Designing a minibinder for a Pseudomonas CdiI immunity protein

How does a small helical protein grip a surface made mostly of loops, where aromatic rings, charged groups and exposed backbone lie side by side? That is the problem posed by this site on a CdiI immunity protein domain-containing protein from Pseudomonas.

Target sequence: MLKHPFLNKPYQPKFRHFLSPFDIYDREETLGEIFTTYNINHKRDREKLIKKYIIDKSTDLNYRHRKLLVDTLGDALEDETYDFSQALNQAPGFYCSLPWGWSDMEDPRGFFEDIYRMTNEWWKDDLQKASLEDPSTW

Starting binder, 80 residues: SVDEFFEQFKKIAKKSEDKEALVDKLTRVKHFANFSEDETKLVLDEINKYDSIEEIRDFVFNDKEGFENLRQRFRRLRRR

The two are predicted to dock like this:
């Protein structure tokens, strides 16, 4: 059984967990201000954010965690009718406090498509290693 | 500082919807990123004693001696 990176319980990722590096809770004046220097509606800025905060900072995820997390996003993207703006909903109890304006970003599905594409590109060796294994043996 | 981290711990425990959210927010706090392996383990071992965010909140806000003991153990590790 693959355990959560920090907890003594099964790892059960959801694709929204890709957003946790962007959580500005109690860091609005520091991290939040940094995010204001990016335009989330521009593809190149999306790619910079994904590279710096998701790809480069996911050091606590081993290759098996990365595979399972990426697969949840791949599964969500297979549903052509799914409204990805729902993953950005800031209702009470929301998983993370997103940077200002991000809940209203243009083409939210495209943002998650970029995450999927870039994680498959930058983590390809890890994902290939995991794909050769049977998750039931984890 | 140690005191700043433990004040953040209280704030995060109060707001977080579950253990996973609590741990995710704690690991994002820049003080946690500067922790040694022993310091990280101390905090995570304490969190892992509890099955739910409700039990963690009970520890943090109602177990005054227990929470202070955790803080002092952490302070001792940082002096090594």
């Amino acid at each position: 059984m693959l355990k959560h990176p920090f907890l003594n319980k099964p790892y059960q990722p959801k694709f929204r967990h890709f957003l946790s590096p962007f959580d500005i809770y109690d860091r609005e004046e520091t991290l939040g201000e940094i995010f204001t220097t990016y335009n989330i509606n521009h593809k190149r800025d999306r790619e910079k954010l994904i590279k710096k905060y998701i790809i480069d900072k996911s050091t606590d995820l081993n290759y098996r965690h990365r595979k399972l997390l990426v697969d949840t996003l791949g599964d969500a993207l297979e549903d052509e009718t799914y409204d990805f703006s729902q993953a950005l909903n800031q209702a009470p109890g929301f998983y993370c406090s997103l940077p200002w304006g991000w809940s209203d970003m243009e083409d939210p599905r495209g943002f998650f498509e970029d995450i999927y594409r870039m994680t498959n590109e930058w983590w390809k060796d890890d994902l290939q290693k995991a794909s050769l294994e049977d998750p039931s043996t984890w | 500082s140690v005191d700043e981290f433990f004040e953040q711990f209280k704030k995060i425990a109060k707001k977080s919807e579950d253990k996973e959210a609590l741990v995710d927010k704690l690991t994002r706090v820049k003080h946690f990123a500067n922790f040694s392996e022993d310091e990280t383990k101390l905090v995570l071992d304490e969190i892992n004693k509890y099955d739910s965010i409700e039990e963690i909140r009970d520890f943090v806000f109602n177990d005054k001696e227990g929470f202070e003991n955790l803080r002092q153990r952490f302070r001792r590790l940082r002096r090594r």

All structures and binding outcomes here are computational predictions, not measured results. Each mutant is made from, and compared with, the current lead, meaning the best design so far. Edits are always to the binder, and target residues are marked as such.

1. Q: What does R28T do in helix 2? A: The mutant ranks lower than the starting design. Arginine hydrogen-bonds to target S20 and lies against target S20 and P21, whereas with threonine the model cannot place the binder reliably. The shorter side chain probably lacks the necessary reach.

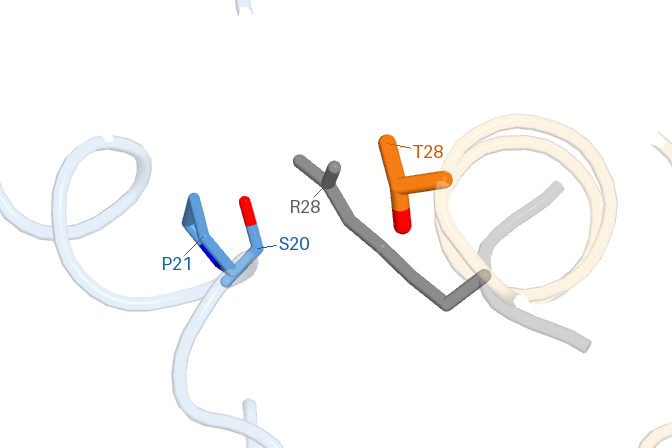
R28T laid onto the earlier pose near target S20 and P21, with the old side chain gray, the new one orange and target residues blue. The close-ups each come from a single predicted structure, whose polar contacts are dashed; only those that persist from model to model count as bonds in the text.

2. Q: How does E20S, also in helix 2, fare? A: It is a poorer predicted binder. Glutamate touches target L7 and forms a salt bridge with target K9. Serine, short and neutral, leaves the docking uncertain, perhaps because that charge pair is gone.

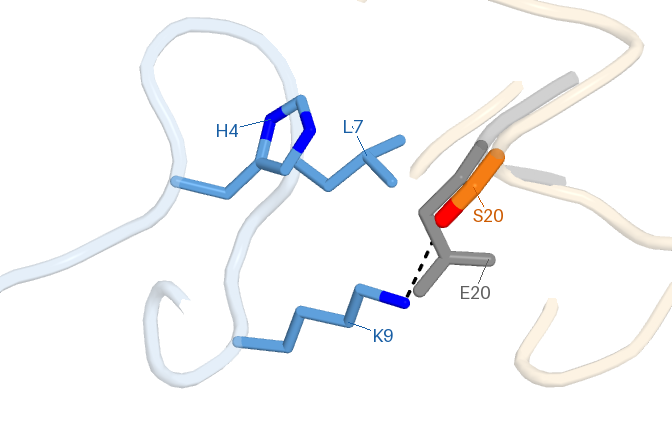
E20S beside target H4, L7 and K9.

3. Q: What about K30T, in the loop after helix 2? A: Binding is less likely, by the model. No dependable complex emerges, yet the lysine has no consistent target partner to lose, so the contacts do not explain the result.

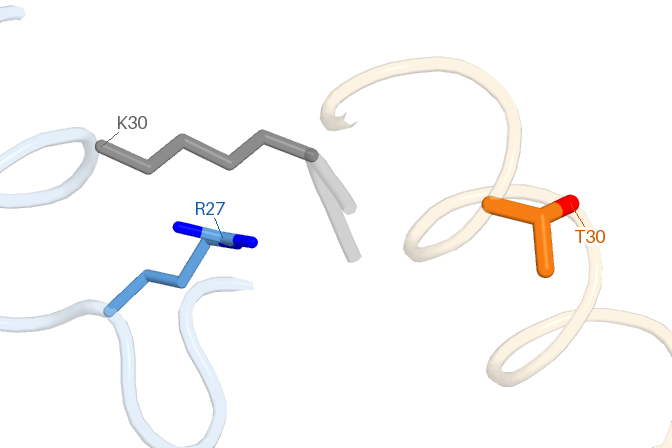
K30T laid onto the earlier pose near target R27.

4. Q: What happens with E20D? A: The ranking is about the same, and the edit is not kept. Aspartate gives up the packing against target L7 and K9 but retains the salt bridge. Set beside E20S, this suggests that charge matters more than length at this stage.

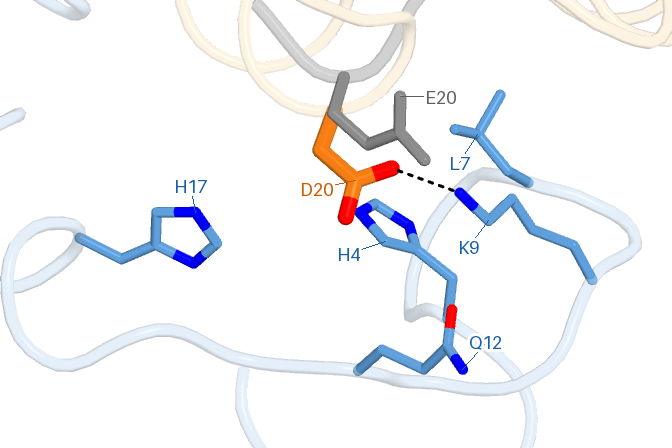
E20D with target H4, L7, K9, Q12 and H17.

5. Q: How does the model treat L44N, in helix 3? A: It ranks the mutant lower. Leucine rests against target F6, and with asparagine there is no convincing bound arrangement. A polar amide is presumably a poor partner for that hydrophobic ring.

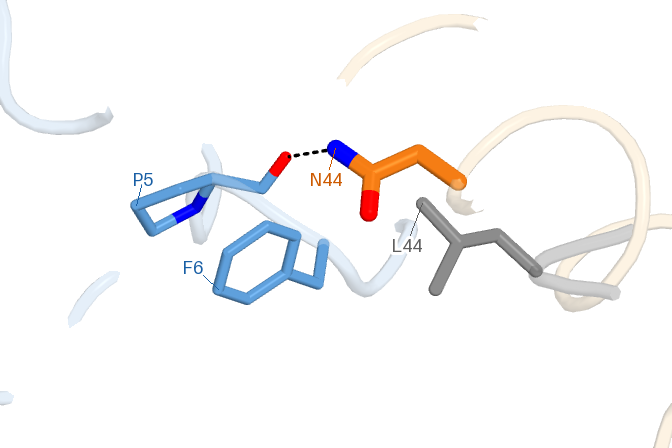
L44N near target P5 and F6.

6. Q: What comes of T27F, in helix 2? A: The modelled interaction gets weaker. Threonine also touches target F6, but phenylalanine leaves the binder's placement unresolved. Although aromatic rings often pair well, there may be no room for a second one here.

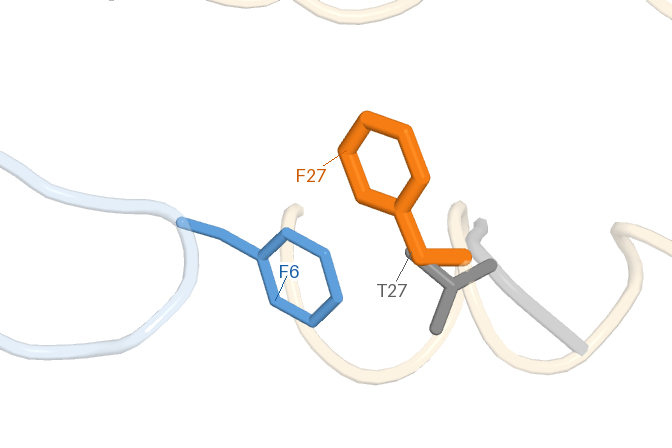
T27F next to target F6.

7. Q: What does K11F do in helix 1? A: The mutant ranks far higher and becomes the current lead. Lysine only grazes target Y25, while phenylalanine packs against target Y25 and F94. Binder K25 also settles against target D23, Y25 and F94, although binder K15 leaves target Y25 and binder E20 leaves target L7. A close approach of like charges, binder D24 and target D23, disappears too. Better covering of aromatic surface probably drives the gain, perhaps helped by reduced repulsion.

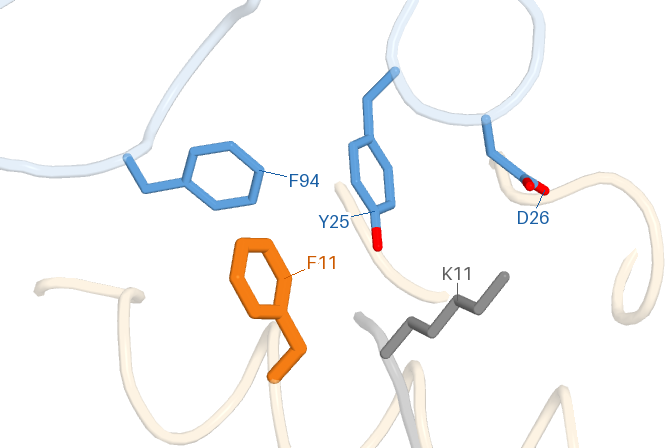
K11F with target Y25, D26 and F94.

8. Q: How does D24N, in helix 2, compare? A: It makes a poorer predicted binder. Asparagine keeps the hydrogen bond to target S20 and adds both packing and a backbone hydrogen bond at target Y95, while binder E20 shifts its packing from target K9 to H4. The added contacts do not explain the decline; the lost negative charge may matter.

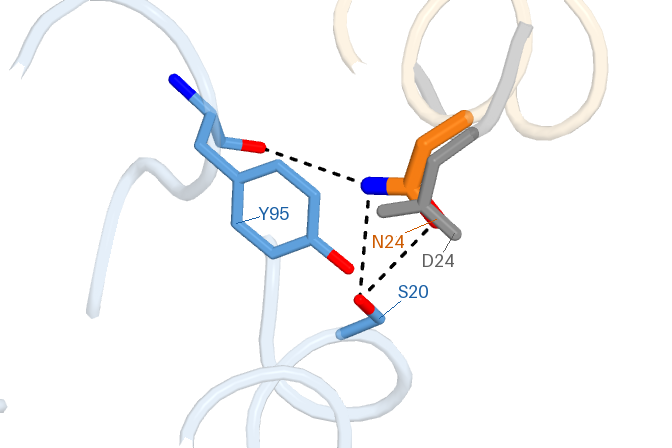
D24N beside target S20 and Y95.

9. Q: What is the effect of Q8N, in helix 1? A: The ranking hardly moves, and the current lead stays. Both amides hydrogen-bond to target D26, and asparagine also bonds to and touches target Y25. Contacts gained may be offset by others lost, since binder F11 and K15 both leave target F94.

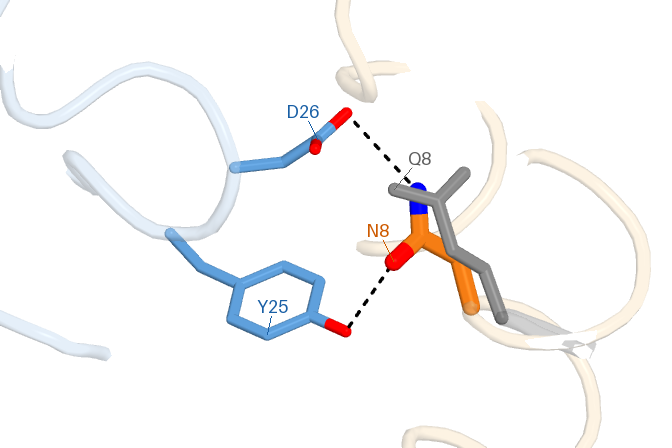
Q8N with target Y25 and D26.

10. Q: And D24I? A: The mutant is far less likely to bind, by the model. Isoleucine's side chain cannot make the hydrogen bond to target S20, and no reliable pose is found. Together with D24N, this suggests that the position needs polarity and prefers a carboxylate.

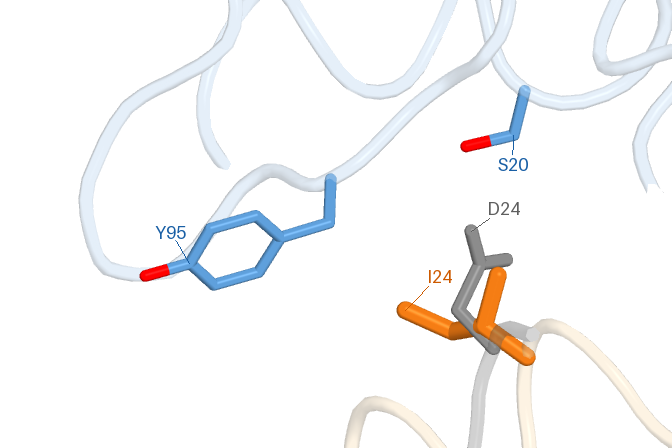
D24I near target S20 and Y95.

11. Q: What follows from F9W, in helix 1? A: The modelled interaction gets stronger, and W9 joins F11 in the current lead. Neither the old ring nor the new one keeps contact with the target. Elsewhere, binder E17 meets target P92 and binder K25 packs against target Y95, while binder F11, K15 and K25 lose target F94. The benefit looks indirect, possibly arising from how the binder's own helices fit together.

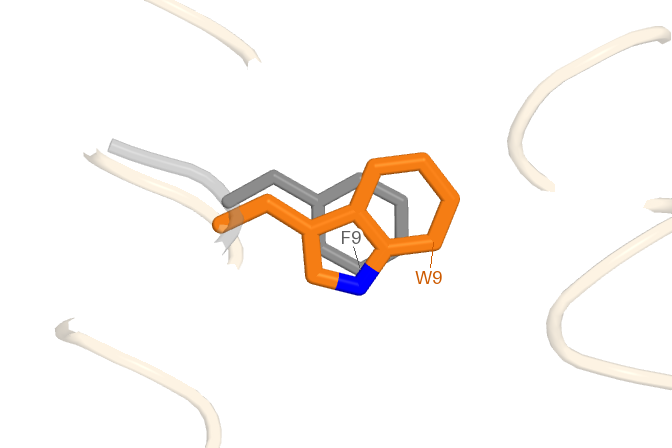
F9W, with no target residue close enough to be drawn.

12. Q: Where does R28E rank? A: Far lower. In the current lead, arginine lies against target S20 and shares a backbone hydrogen bond with target R27; with glutamate, the model settles on no clear complex. Like threonine, glutamate lacks arginine's reach and positive charge, and it may also be repelled by nearby target D23.

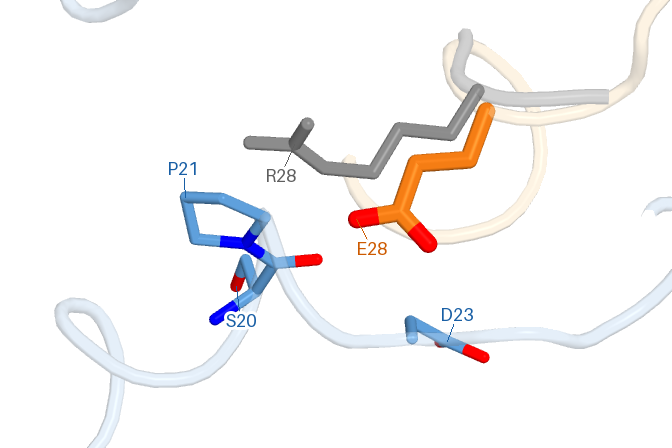
R28E laid onto the earlier pose near target S20, P21 and D23.

13. Q: What does D18K+K25Y+R28E do, across helix 2 and the loop before it? A: It gives a far poorer predicted binder, with no trustworthy docking. Beforehand, binder D18 just brushes target G93, while binder K25 forms a salt bridge with target D23, touches target Y25 and bonds to the backbone of target Y95. R28E alone already causes a large drop, so the other edits cannot be judged separately.

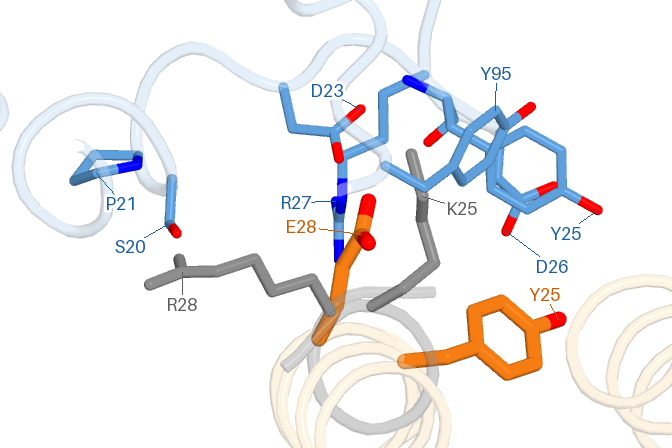
K25Y+R28E laid onto the earlier pose, with target residues including S20, D23, Y25 and Y95.

14. Q: How does Q8N fare now that W9 is present? A: It ranks about level with the current lead and is not adopted. Asparagine again keeps target D26 and adds target Y25. Binder R28 gains target P21, but binder K25 loses its hydrogen bond to the backbone of target Y95, plausibly an even trade.

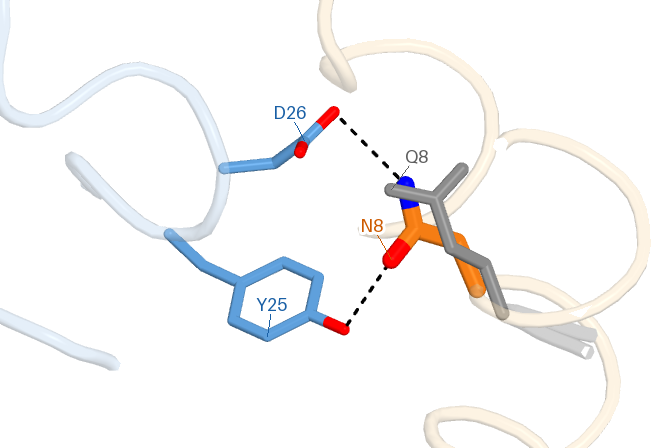
Q8N beside target Y25 and D26.

15. Q: What happens with K19M, early in helix 2? A: Binding is more likely, by the model, and the edit is carried forward. Lysine touches target L7, while methionine reaches both target L7 and K9. Binder D51 gains a backbone hydrogen bond with target K9, although binder E20 loses its salt bridge and binder E17 leaves target P92. An uncharged, flexible side chain probably suits a spot beside a leucine and a positive lysine. The salt bridge appears dispensable in this setting.

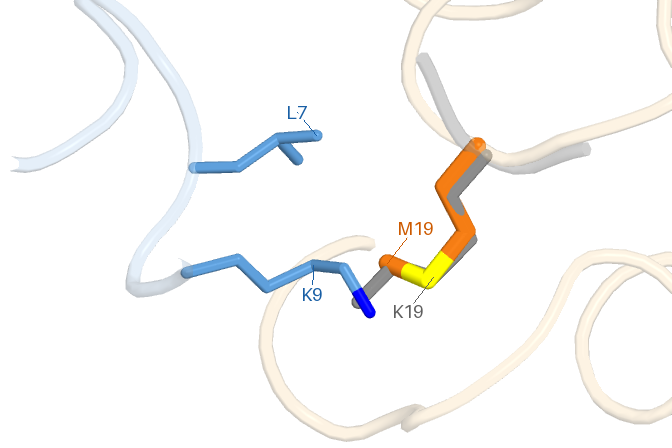
K19M with target L7 and K9.

16. Q: What about F74L, in helix 5? A: The modelled interaction is essentially unchanged, so F74 stays. Neither side chain has a lasting contact with the target, and a new contact between binder R28 and target P21 brings no clear benefit.

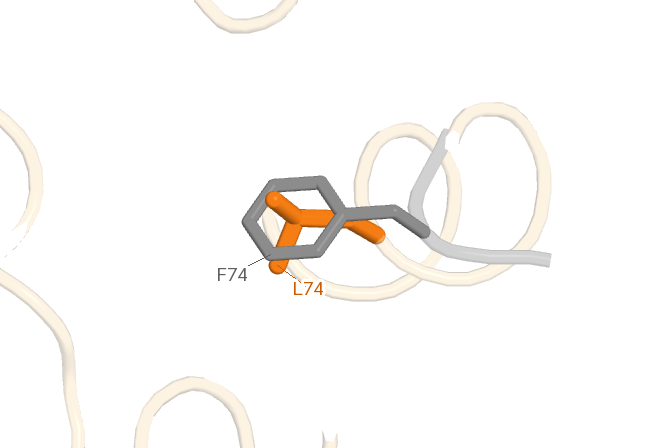
F74L, with no target residue near enough to show.

17. Q: How does L44Y compare? A: It ranks lower. Tyrosine still touches target F6, and binder K30 gains a salt bridge with target E29, so the contacts offer no direct explanation. With L44N in mind, leucine's moderate size and wholly nonpolar character may be the better fit.

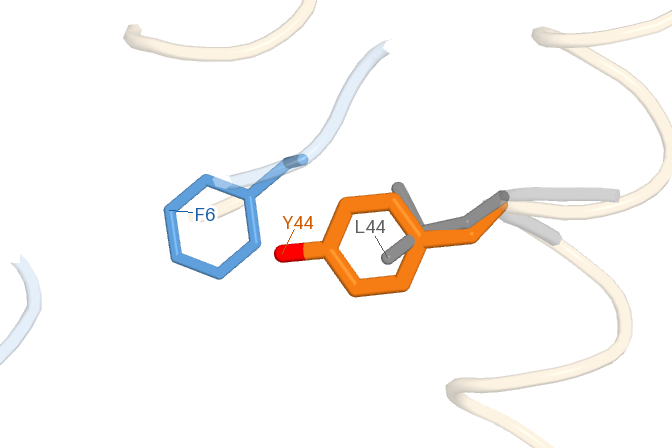
L44Y next to target F6.

18. Q: What comes of Q8N+S16A+E17D, in helix 1 and the following loop? A: The mutant is a better predicted binder and becomes the current lead. Binder N8 adds target Y25 to the existing bond with target D26. Binder A16 grazes target Y95, where serine has no steady contact. Binder E17 merely rests on target G93, whereas D17 hydrogen-bonds to its backbone and touches target P92. Elsewhere, binder K25 gains packing with target D23 and a hydrogen bond to target S97, binder R28 meets target P21, and binder K30 leaves target R27. Q8N alone makes little difference in earlier leads, which hints at a role for the loop edits, but no single edit can take the credit.

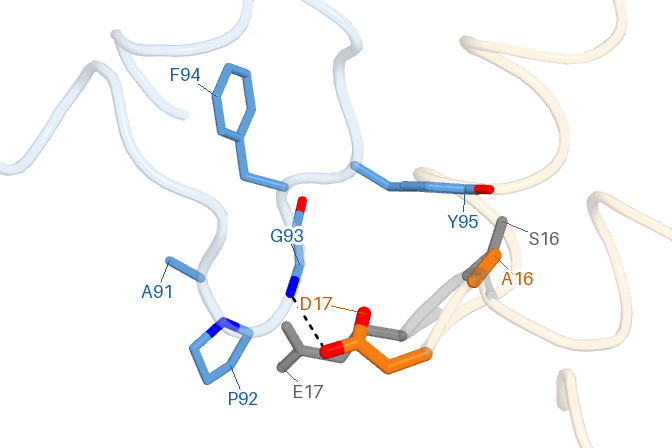
S16A+E17D beside target A91, P92, G93, F94 and Y95.

The best design overall is Q8N+F9W+K11F+S16A+E17D+K19M. It ranks far higher than the start, and the model is confident of its interface.

Final sequence: SVDEFFENWKFIAKKADDMEALVDKLTRVKHFANFSEDETKLVLDEINKYDSIEEIRDFVFNDKEGFENLRQRFRRLRRR

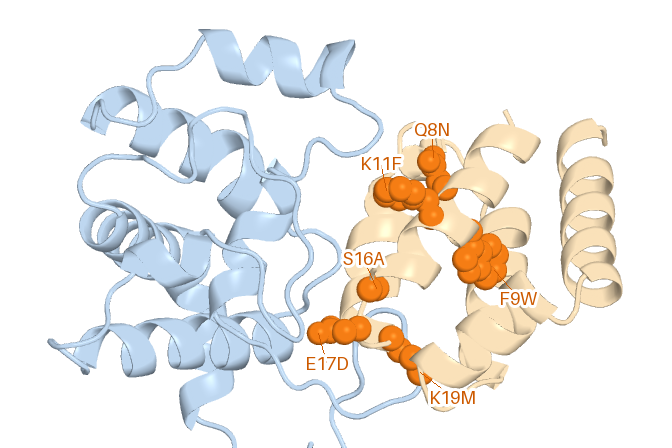
The whole final complex, with the target pale blue, the binder pale orange and the side chains that differ from the start as orange spheres.

What does this target want from a binder? The predictions favor covering two hydrophobic patches. At target Y25, they favor an aromatic residue at binder position 11, alongside binder I12 and an amide at position 8 that bonds to target D26. Around target F6 and L7, they favor binder M19, a small T27 and an aliphatic L44, with binder V23 adding packing and binder N48 bonding to the target backbone.

Between the patches, the favored design is polar: binder D24 bonds to target S20, the long, positive binder R28 lies over target S20 and P21, and binder K25 pairs with target D23. The predictions also favor binder W9 away from the interface, and binder A16 and D17 as part of a combined change. They argue against threonine or glutamate at binder position 28, asparagine and especially isoleucine at 24, a bulky ring at 27, asparagine or tyrosine at 44 and, at least in the starting design, serine at 20 or threonine at 30.